Reading an antibody interface, one edit at a time

The starting design is an antibody Fv directed at an Immunity protein 35 domain-containing protein from Actinomycetes. Every structure here is a computed model of the complex, and every binding outcome is a prediction rather than a measurement.

Target sequence: MLDHAAALKIAEELLEQETGPYDPELSIDYERVREKDGIFIAPFNSVEYLETREPLDMVPDCWPILVDLKSGKARLGTLDDRPFWRES

Starting design: VH: EVQLVQSGAEVKKPGSSVKVSCKASGGTSRNPAASWVRQAPGQGLEWMGGIIRGYGTTNYAQKFQGRVTITADESTSTAYMELSSLRSEDTAVYYCARGGSPLFGPFALLSSWGQGTLVTVSS VL: NFMLTQPHSVSESPGKTVTISCTRSSGDIGFYGAYWYQQRPGSAPTTVIYRNDKRLSGVPDRFSGSIDSSSNSASLTISGLKTEDEADYYCQSYDYITAIVVFGGGTKLTVL

Predicted starting complex, target first:
């Protein structure tokens, strides 16, 4: 089982790898990383939003990065994962 | 810079299916989203659906749910759109478009467009 | 479910400025984002504006996008109109809850 520091580093690397030329500057939301059912959940958004927390700075529909703590496999969240990582 | 090249024009009969291909070359994103947008003669643009390549996640506009299947072949960098049970009103130019980042709103930005594929449905 | 409403057509003389509006029926258009595409006759669309006001690489700076929160609308403004700007212009927005894309009906720009 990976510890959270190792999982966070994997999530940071995936975010950098998938960032493209039309994305704003993005970062992991370190205040809101968490674990659920053996999956490390790493939300992310624009650096501007993470600093201001103003609703208009938020990039909507940022699907959290998911890291399986047992296997170390990381992926982007999908539409099908939304119920899993959303709090109700 | 990504270039999108689509398969050639097709003439189909009502009730048949069509499968249009879209090959991507160039670009830097590993897992770009791909969308399909159609335009009937003299009409506007209509989003049909999209796929996040690498992950295989699809989403379809309600109007096409059940008739459209979007797939991707990562080994050839090619996306496909298959539309079944064709009708005369499906006569249109079908465009593929590369989405922006897979990270957020993967279908929100259509940054590059293919040349279009005319599909004519006639008896 | 939302709709984007554009005028059917606009016209203006070369050298002048035109503004094309796009009104979203529900949900804050600035938050969900507005995108603009140009389609010249017989050609595939090309991308002009993304995320409200950002120009795609290679788009002249005489093209600009803006948001009016009070009317929940986006605008594409083209200054210094050229005859080559004669085209159809589509706005587009996104529903992040359902992950669907919606286009406006398109606006035909005539430069006369």
């Amino acid at each position: 089982m990976l510890d959270h520091a190792a999982a966070l580093k994997i999530a940071e690397e995936l975010l950098e790898q998938e960032t493209g030329p039309y994305d704003p500057e993005l970062s992991i939301d370190y205040e809101r990383v968490r674990e659920k059912d053996g999956i490390f959940i790493a939300p992310f958004n624009s650096v501007e939003y993470l600093e201001t927390r103003e609703p208009l700075d938020m990039v909507p529909d940022c699907w959290p990065i998911l890291v399986d703590l047992k296997s170390g496999k990381a992926r982007l969240g999908t539409l099908d994962d939304r119920p899993f990582w959303r709090e109700s | 810079e990504v270039q999108l090249v689509q398969s050639g024009a097709e003439v189909k009969k009502p009730g048949s299916s069509v499968k249009v291909s879209c090959k991507a070359s160039g670009g830097t994103s590993r897992n770009p989203a791909a969308s399909w947008v159609r335009q009937a003669p003299g009409q506007g643009l209509e989003w049909m659906g999209g796929i996040i390549r690498g992950y295989g996640t699809t989403n379809y506009a309600q109007k096409f749910q059940g008739r459209v299947t979007i797939t991707a072949d990562e080994s050839t960098s090619t996306a496909y759109m298959e539309l079944s049970s064709l009708r005369s009103e499906d006569t249109a130019v079908y465009y593929c478009a590369r989405g922006g980042s897979p990270l957020f709103g993967p279908f929100a930005l259509l940054s590059s467009w293919g040349q279009g594929t005319l599909v004519t449905v006639s008896s | 479910n939302f709709m984007l409403t554009q005028p059917h057509s606009v016209s203006e003389s070369p050298g002048k400025t035109v503004t094309i509006s796009c009104t979203r029926s529900s949900g804050d258009i600035g938050f969900y984002g507005a995108y603009w595409y140009q389609q010249r006759p017989g050609s595939a669309p090309t991308t002009v504006i993304y995320r409200n006001d950002k120009r795609l690489s290679g788009v002249p700076d005489r093209f600009s996008g803006s948001i009016d929160s009070s009317s929940n609308s986006a605008s594409l403004t083209i200054s210094g109109l050229k005859t080559e700007d004669e085209a159809d212009y589509y706005c587009q927005s996104y529903d992040y809850i359902t992950a669907i894309v919606v286009f406006g009906g398109g606006t035909k720009l005539t430069v006369l």

Numbering runs sequentially along each chain, and binder residues are labelled heavy or light. The heavy CDR-H3 loop lies across the target, with heavy L103 against target L15, E18, T19, F44 and L76. Both chains gather around target Y22, while the light CDRs meet the target loop carrying P60 and D61. Each round edits the baseline, meaning the best design so far.

Round 1 makes light Y96F in CDR-L3, where the tyrosine rests against target P60 and D61. As a result of the edit, predicted affinity holds, and the baseline stays. Phenylalanine keeps the same partners, suggesting that the hydroxyl adds little. Elsewhere, heavy R30 stops packing against target Q17.

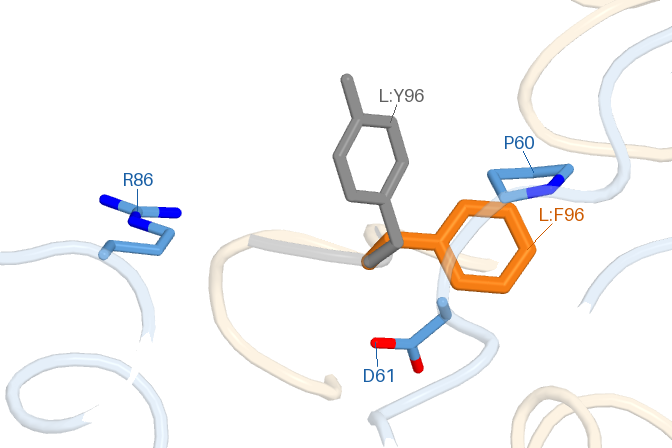
Light Y96F, with the old side chain in gray, the new one in orange, and target P60, D61 and R86 in blue. Throughout, dashed lines are the polar contacts of just the one model drawn; the text goes by what most predictions agree on, which may be fewer bonds.

Round 2 makes light Y32L in CDR-L1, at a tyrosine with no consistent target contact. In the presence of leucine, modelled binding appears diminished. The model cannot settle on a placement for this variant, and the contacts do not explain the loss.

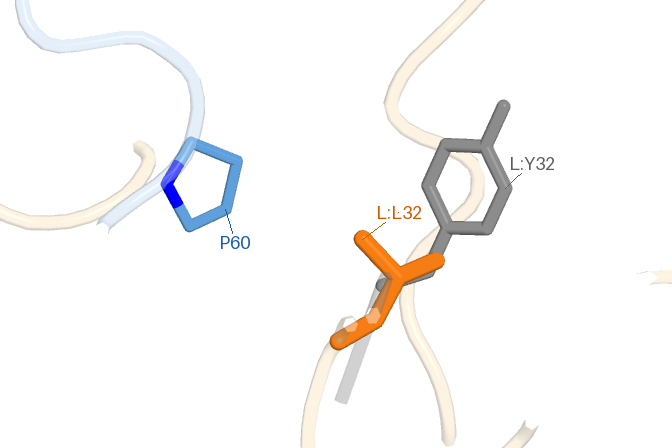
Light Y32L, shown with target P60.

Round 3 makes heavy G105H in CDR-H3, where the glycine only grazes target P60 and D61. The mutant looks like a step backward in the prediction. No reliable arrangement emerges. Histidine may be too bulky here, or the loop may need glycine's backbone freedom.

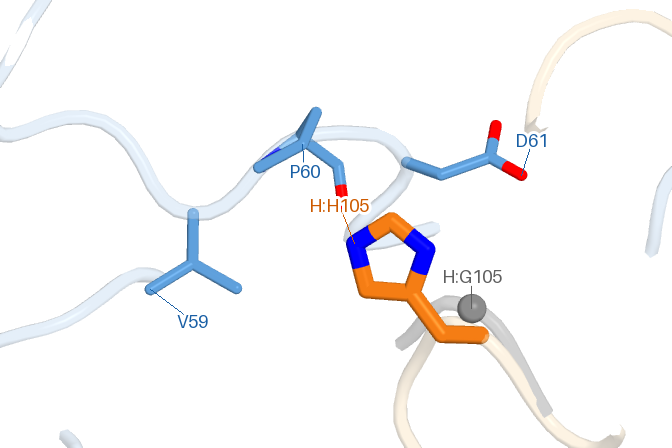
Heavy G105H, shown with target V59, P60 and D61.

Round 4 makes heavy Y55W in CDR-H2, where the tyrosine lies against target R75 and L76. Compared with the baseline, the edit is predicted to reduce affinity. The new contacts are uncertain, but tryptophan is larger and lacks the hydroxyl, and either difference could spoil the fit.

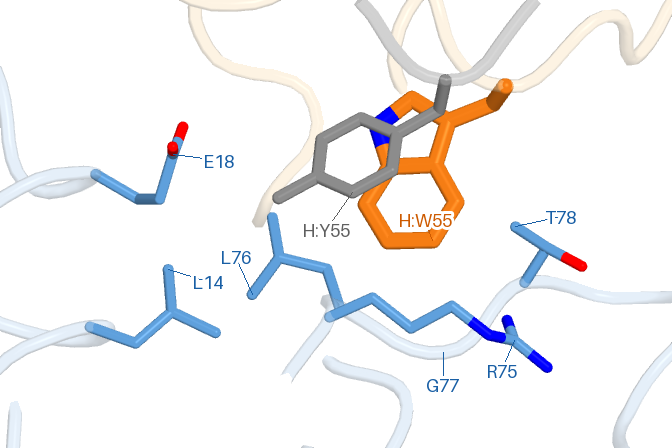
Heavy Y55W, with target residues including E18, R75 and L76.

Round 5 makes light Y50N, at a framework tyrosine that leans on target Y22. The edit is worth a look because it impairs predicted binding from outside the CDRs. The complex is poorly defined. A short amide probably cannot replace the broad surface that one aromatic ring offers another.

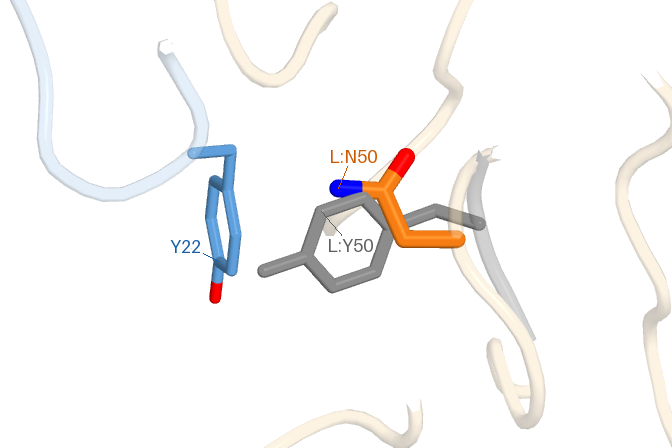
Light Y50N laid onto the earlier design's pose, with target Y22.

Round 6 makes heavy P102Y in CDR-H3, where the proline nestles against target E18 and L76. Predicted affinity after the edit stands below that of the baseline. The variant has no dependable placement. Proline may brace the loop beside heavy L103, and a tyrosine would remove that restraint while adding bulk.

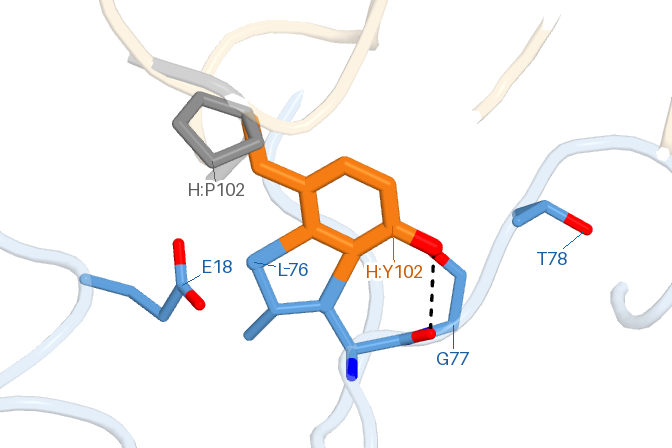
Heavy P102Y, shown with target E18, L76, G77 and T78.

Round 7 makes heavy F104G in CDR-H3, where the ring touches target D23, P24, V59 and C62. As a result, computed affinity decreases. How the variant sits is unclear. Removing the side chain altogether probably leaves a gap and loosens the loop.

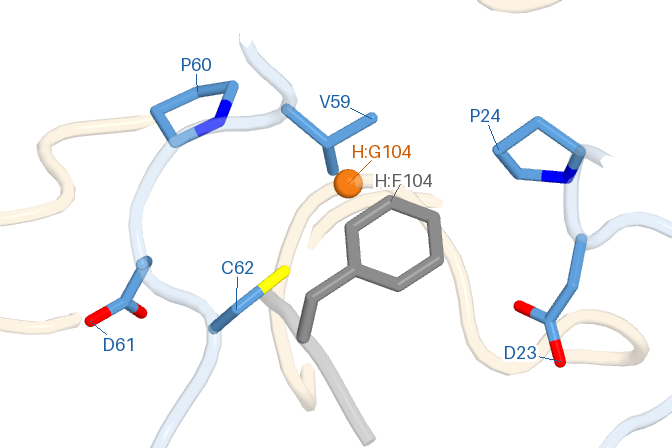
Heavy F104G laid onto the earlier design's pose, with target D23, P24 and V59 through C62.

Round 8 makes heavy P106E in CDR-H3, where the proline lies against target W63. With glutamate present, modelled binding appears weaker, and the starting design remains the baseline. No clear binding geometry results. The edit plausibly gives up a nonpolar contact while bringing negative charge near target D61.

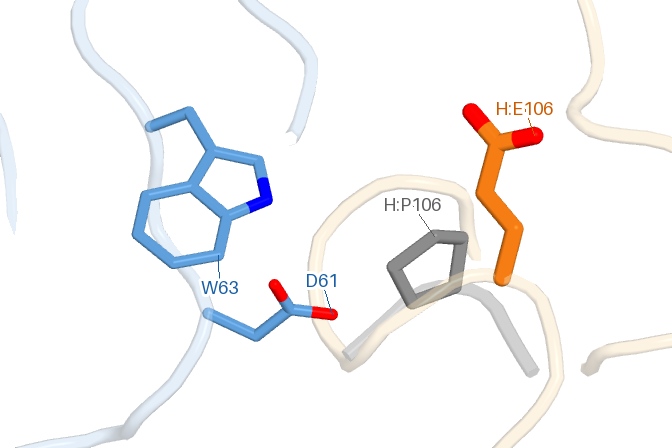
Heavy P106E, shown with target D61 and W63.

Round 9 makes light D28F in CDR-L1, where the aspartate just brushes target L56. The mutant looks like an improvement in the prediction and becomes the baseline. Phenylalanine also only brushes that leucine, and heavy N31 loses its hydrogen bond to target E18, so the contacts do not explain the gain. Removing a negative charge may help against this acidic target.

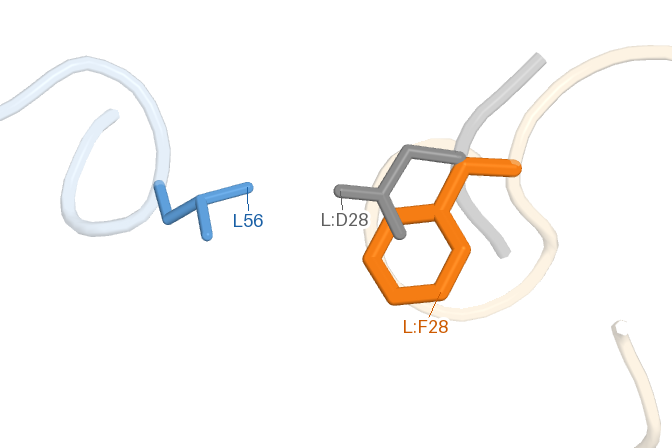
Light D28F, shown with target L56.

Round 10 makes light Y96D, replacing the ring that covers target P60 and D61. Relative to the baseline, the edit is predicted to reduce affinity sharply. The model finds no convincing placement. Since phenylalanine is tolerated here, the likely costs are the missing ring and repulsion from target D61.

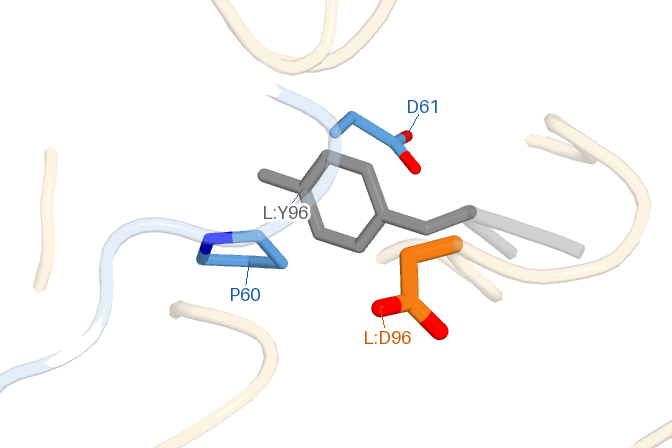
Light Y96D, shown with target P60 and D61.

Round 11 makes heavy Y55F. In this baseline the tyrosine touches target R75 and L76 and hydrogen-bonds to the latter's backbone. The edit deserves attention because deleting one oxygen greatly impairs predicted binding. The new contacts are unresolved, but together with the tryptophan result, this suggests a need for a well-placed hydroxyl.

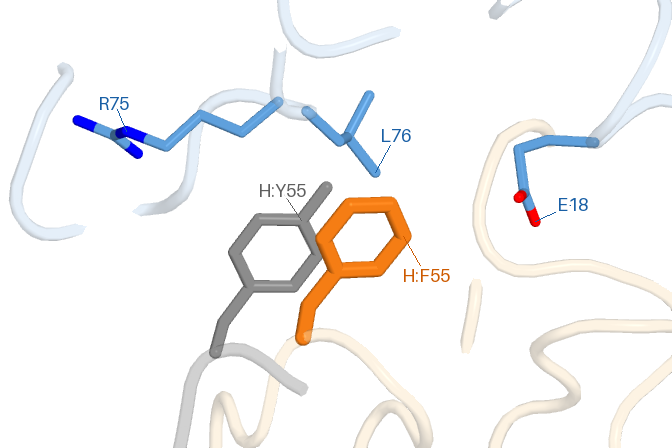
Heavy Y55F, shown with target E18, R75 and L76.

Round 12 makes light A99R in CDR-L3, where the alanine scarcely reaches target L79. Predicted affinity afterward stands above that of the baseline, so the edit is carried forward with light D28F. Arginine forms a salt bridge with target D61 and lies against W63, and this pairing of charge and reach probably explains the gain.

The surroundings shift too. Heavy N31 and Y55 gain hydrogen bonds to target E18, and light F31 meets target L56. Heavy Y55 gives up target R75 and its bond to the target L76 backbone, while heavy F104 leaves target C62.

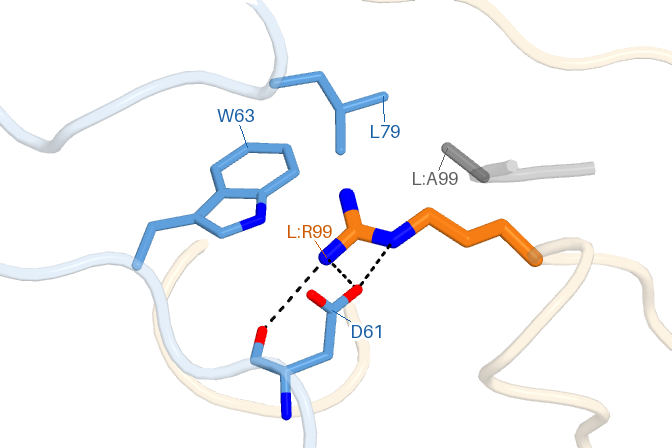
Light A99R, shown with target D61, W63 and L79.

Round 13 makes heavy S101N in CDR-H3, where the serine hydrogen-bonds to target D23. As a result, predicted affinity falls steeply. The variant cannot be placed with confidence. Asparagine can also donate a hydrogen bond, so its greater size or different geometry is the likely trouble.

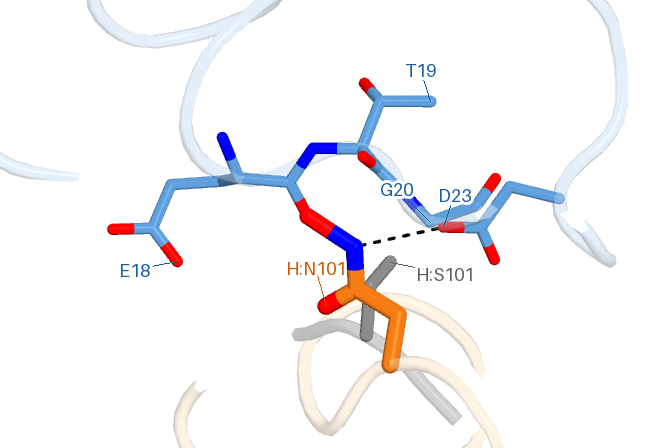
Heavy S101N, shown with target E18, T19, G20 and D23.

Round 14 makes heavy F104K, at a ring now touching target D23, P24 and V59. In the presence of lysine, modelled binding appears greatly diminished. No trustworthy arrangement emerges. Despite the acids nearby, a long charged side chain seems ill suited to this partly nonpolar spot.

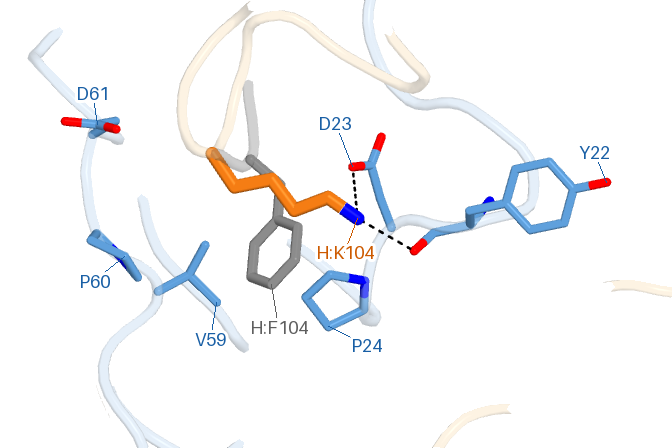
Heavy F104K, with target residues including D23, P24, V59 and D61.

Round 15 makes heavy S101K, again replacing the serine bonded to target D23. The mutant looks like a large step backward in the prediction. A salt bridge is conceivable, but the model offers no settled complex to support one. Both this and the asparagine result suggest that there is room only for a small side chain.

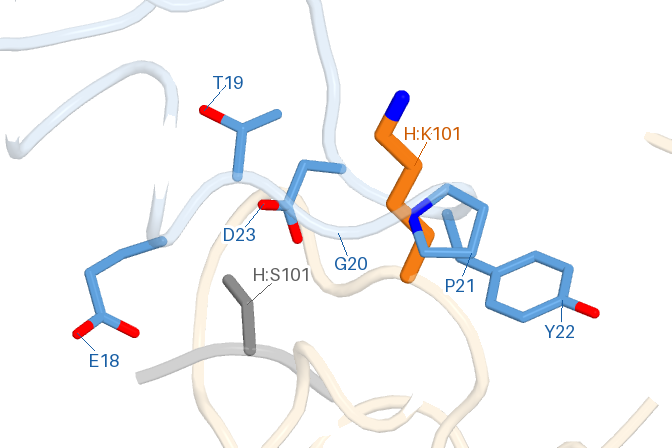
Heavy S101K laid onto the earlier design's pose, with target E18 through D23.

Round 16 makes heavy F104T, again replacing the ring against target D23, P24 and V59. Compared with the baseline, the edit is predicted to enhance affinity greatly, and it is carried forward. Threonine touches target V59 and C62 and hydrogen-bonds to D61. The backbone of heavy G105 now bonds to target D61 as well, and heavy Y55 packs against target E18, although light Y32 loses contacts it had acquired with target V59 and P60.

Unlike glycine or lysine, threonine offers a compact nonpolar surface together with a hydroxyl. That combination probably lets the loop settle against target D61 while keeping some packing.

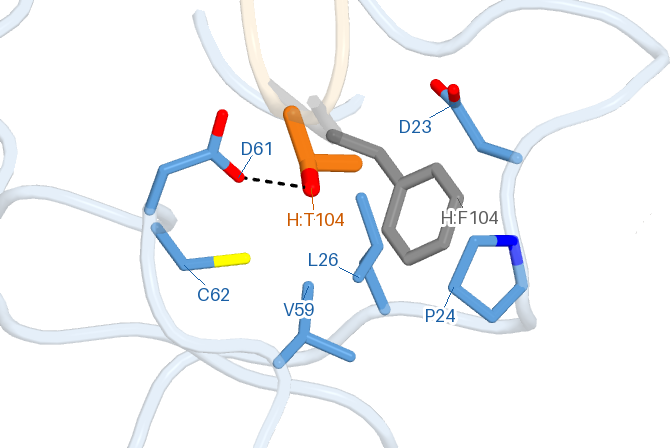
Heavy F104T, with target residues including D23, V59, D61 and C62.

Round 17 makes heavy R30S in CDR-H1, where the arginine lies along target Q17 and forms a salt bridge with E18. The edit merits a look because it impairs predicted binding. Serine only skims those residues, and it presumably lacks both the reach and the charge to engage this helix.

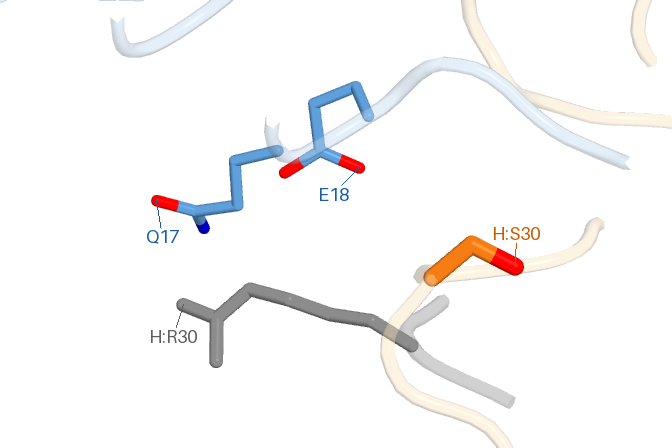
Heavy R30S, shown with target Q17 and E18.

Round 18 makes light Y96D on the current baseline, where the tyrosine still covers target P60 and D61. Predicted affinity stands below that of the baseline, though the drop is milder than in round 10. Aspartate keeps both partners, but heavy T104 and G105 lose their hydrogen bonds to target D61. Heavy T104 instead bonds to target D23 and packs against it and target L26. The added acid probably disturbs the network around target D61.

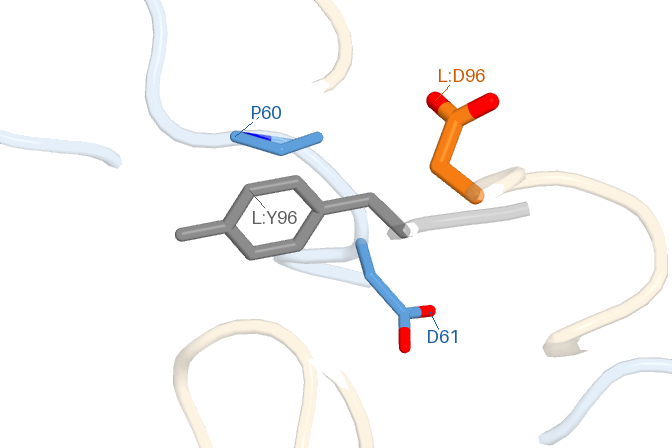
Light Y96D, shown with target P60 and D61.

The best design overall is the one from round 16, which carries light D28F, light A99R and heavy F104T. It is predicted to bind far better than the start, and its interface is modelled with confidence.

Final design: VH: EVQLVQSGAEVKKPGSSVKVSCKASGGTSRNPAASWVRQAPGQGLEWMGGIIRGYGTTNYAQKFQGRVTITADESTSTAYMELSSLRSEDTAVYYCARGGSPLTGPFALLSSWGQGTLVTVSS VL: NFMLTQPHSVSESPGKTVTISCTRSSGFIGFYGAYWYQQRPGSAPTTVIYRNDKRLSGVPDRFSGSIDSSSNSASLTISGLKTEDEADYYCQSYDYITRIVVFGGGTKLTVL

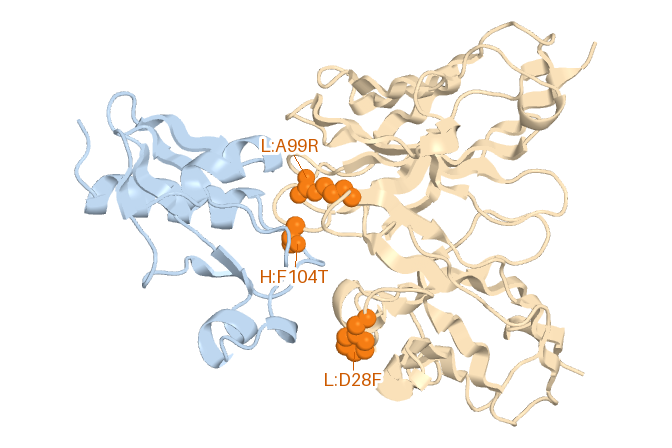
The whole final complex, with the target in pale blue, the binder in pale orange, and side chains that differ from the start as orange spheres.

The predictions favor a binder that meets this target's acids with carefully sized partners. Target D61 takes an arginine at light 99, a threonine at heavy 104 and the backbone of a glycine at heavy 105. Target D23 takes a small serine at heavy 101. Target E18 takes an arginine at heavy 30 and a tyrosine at heavy 55, with heavy N31 alongside.

For packing, the predictions favor aromatic rings at light 50 against target Y22 and at light 96 over target P60, along with prolines at heavy 102 and 106. They also prefer tyrosine to leucine at light 32, and phenylalanine to aspartate at light 28, for less clear reasons. Heavy L103 occupies a largely hydrophobic patch, though no edit tests it.

The things to avoid are acids near target D61, extra bulk at heavy 101, 102 or 105, and loss of the hydroxyl at heavy 55. Positive charge alone is not enough, since lysine fares badly at heavy 101 and 104. The predictions favor it where the side chain appears to have both room to fit and an acid within reach.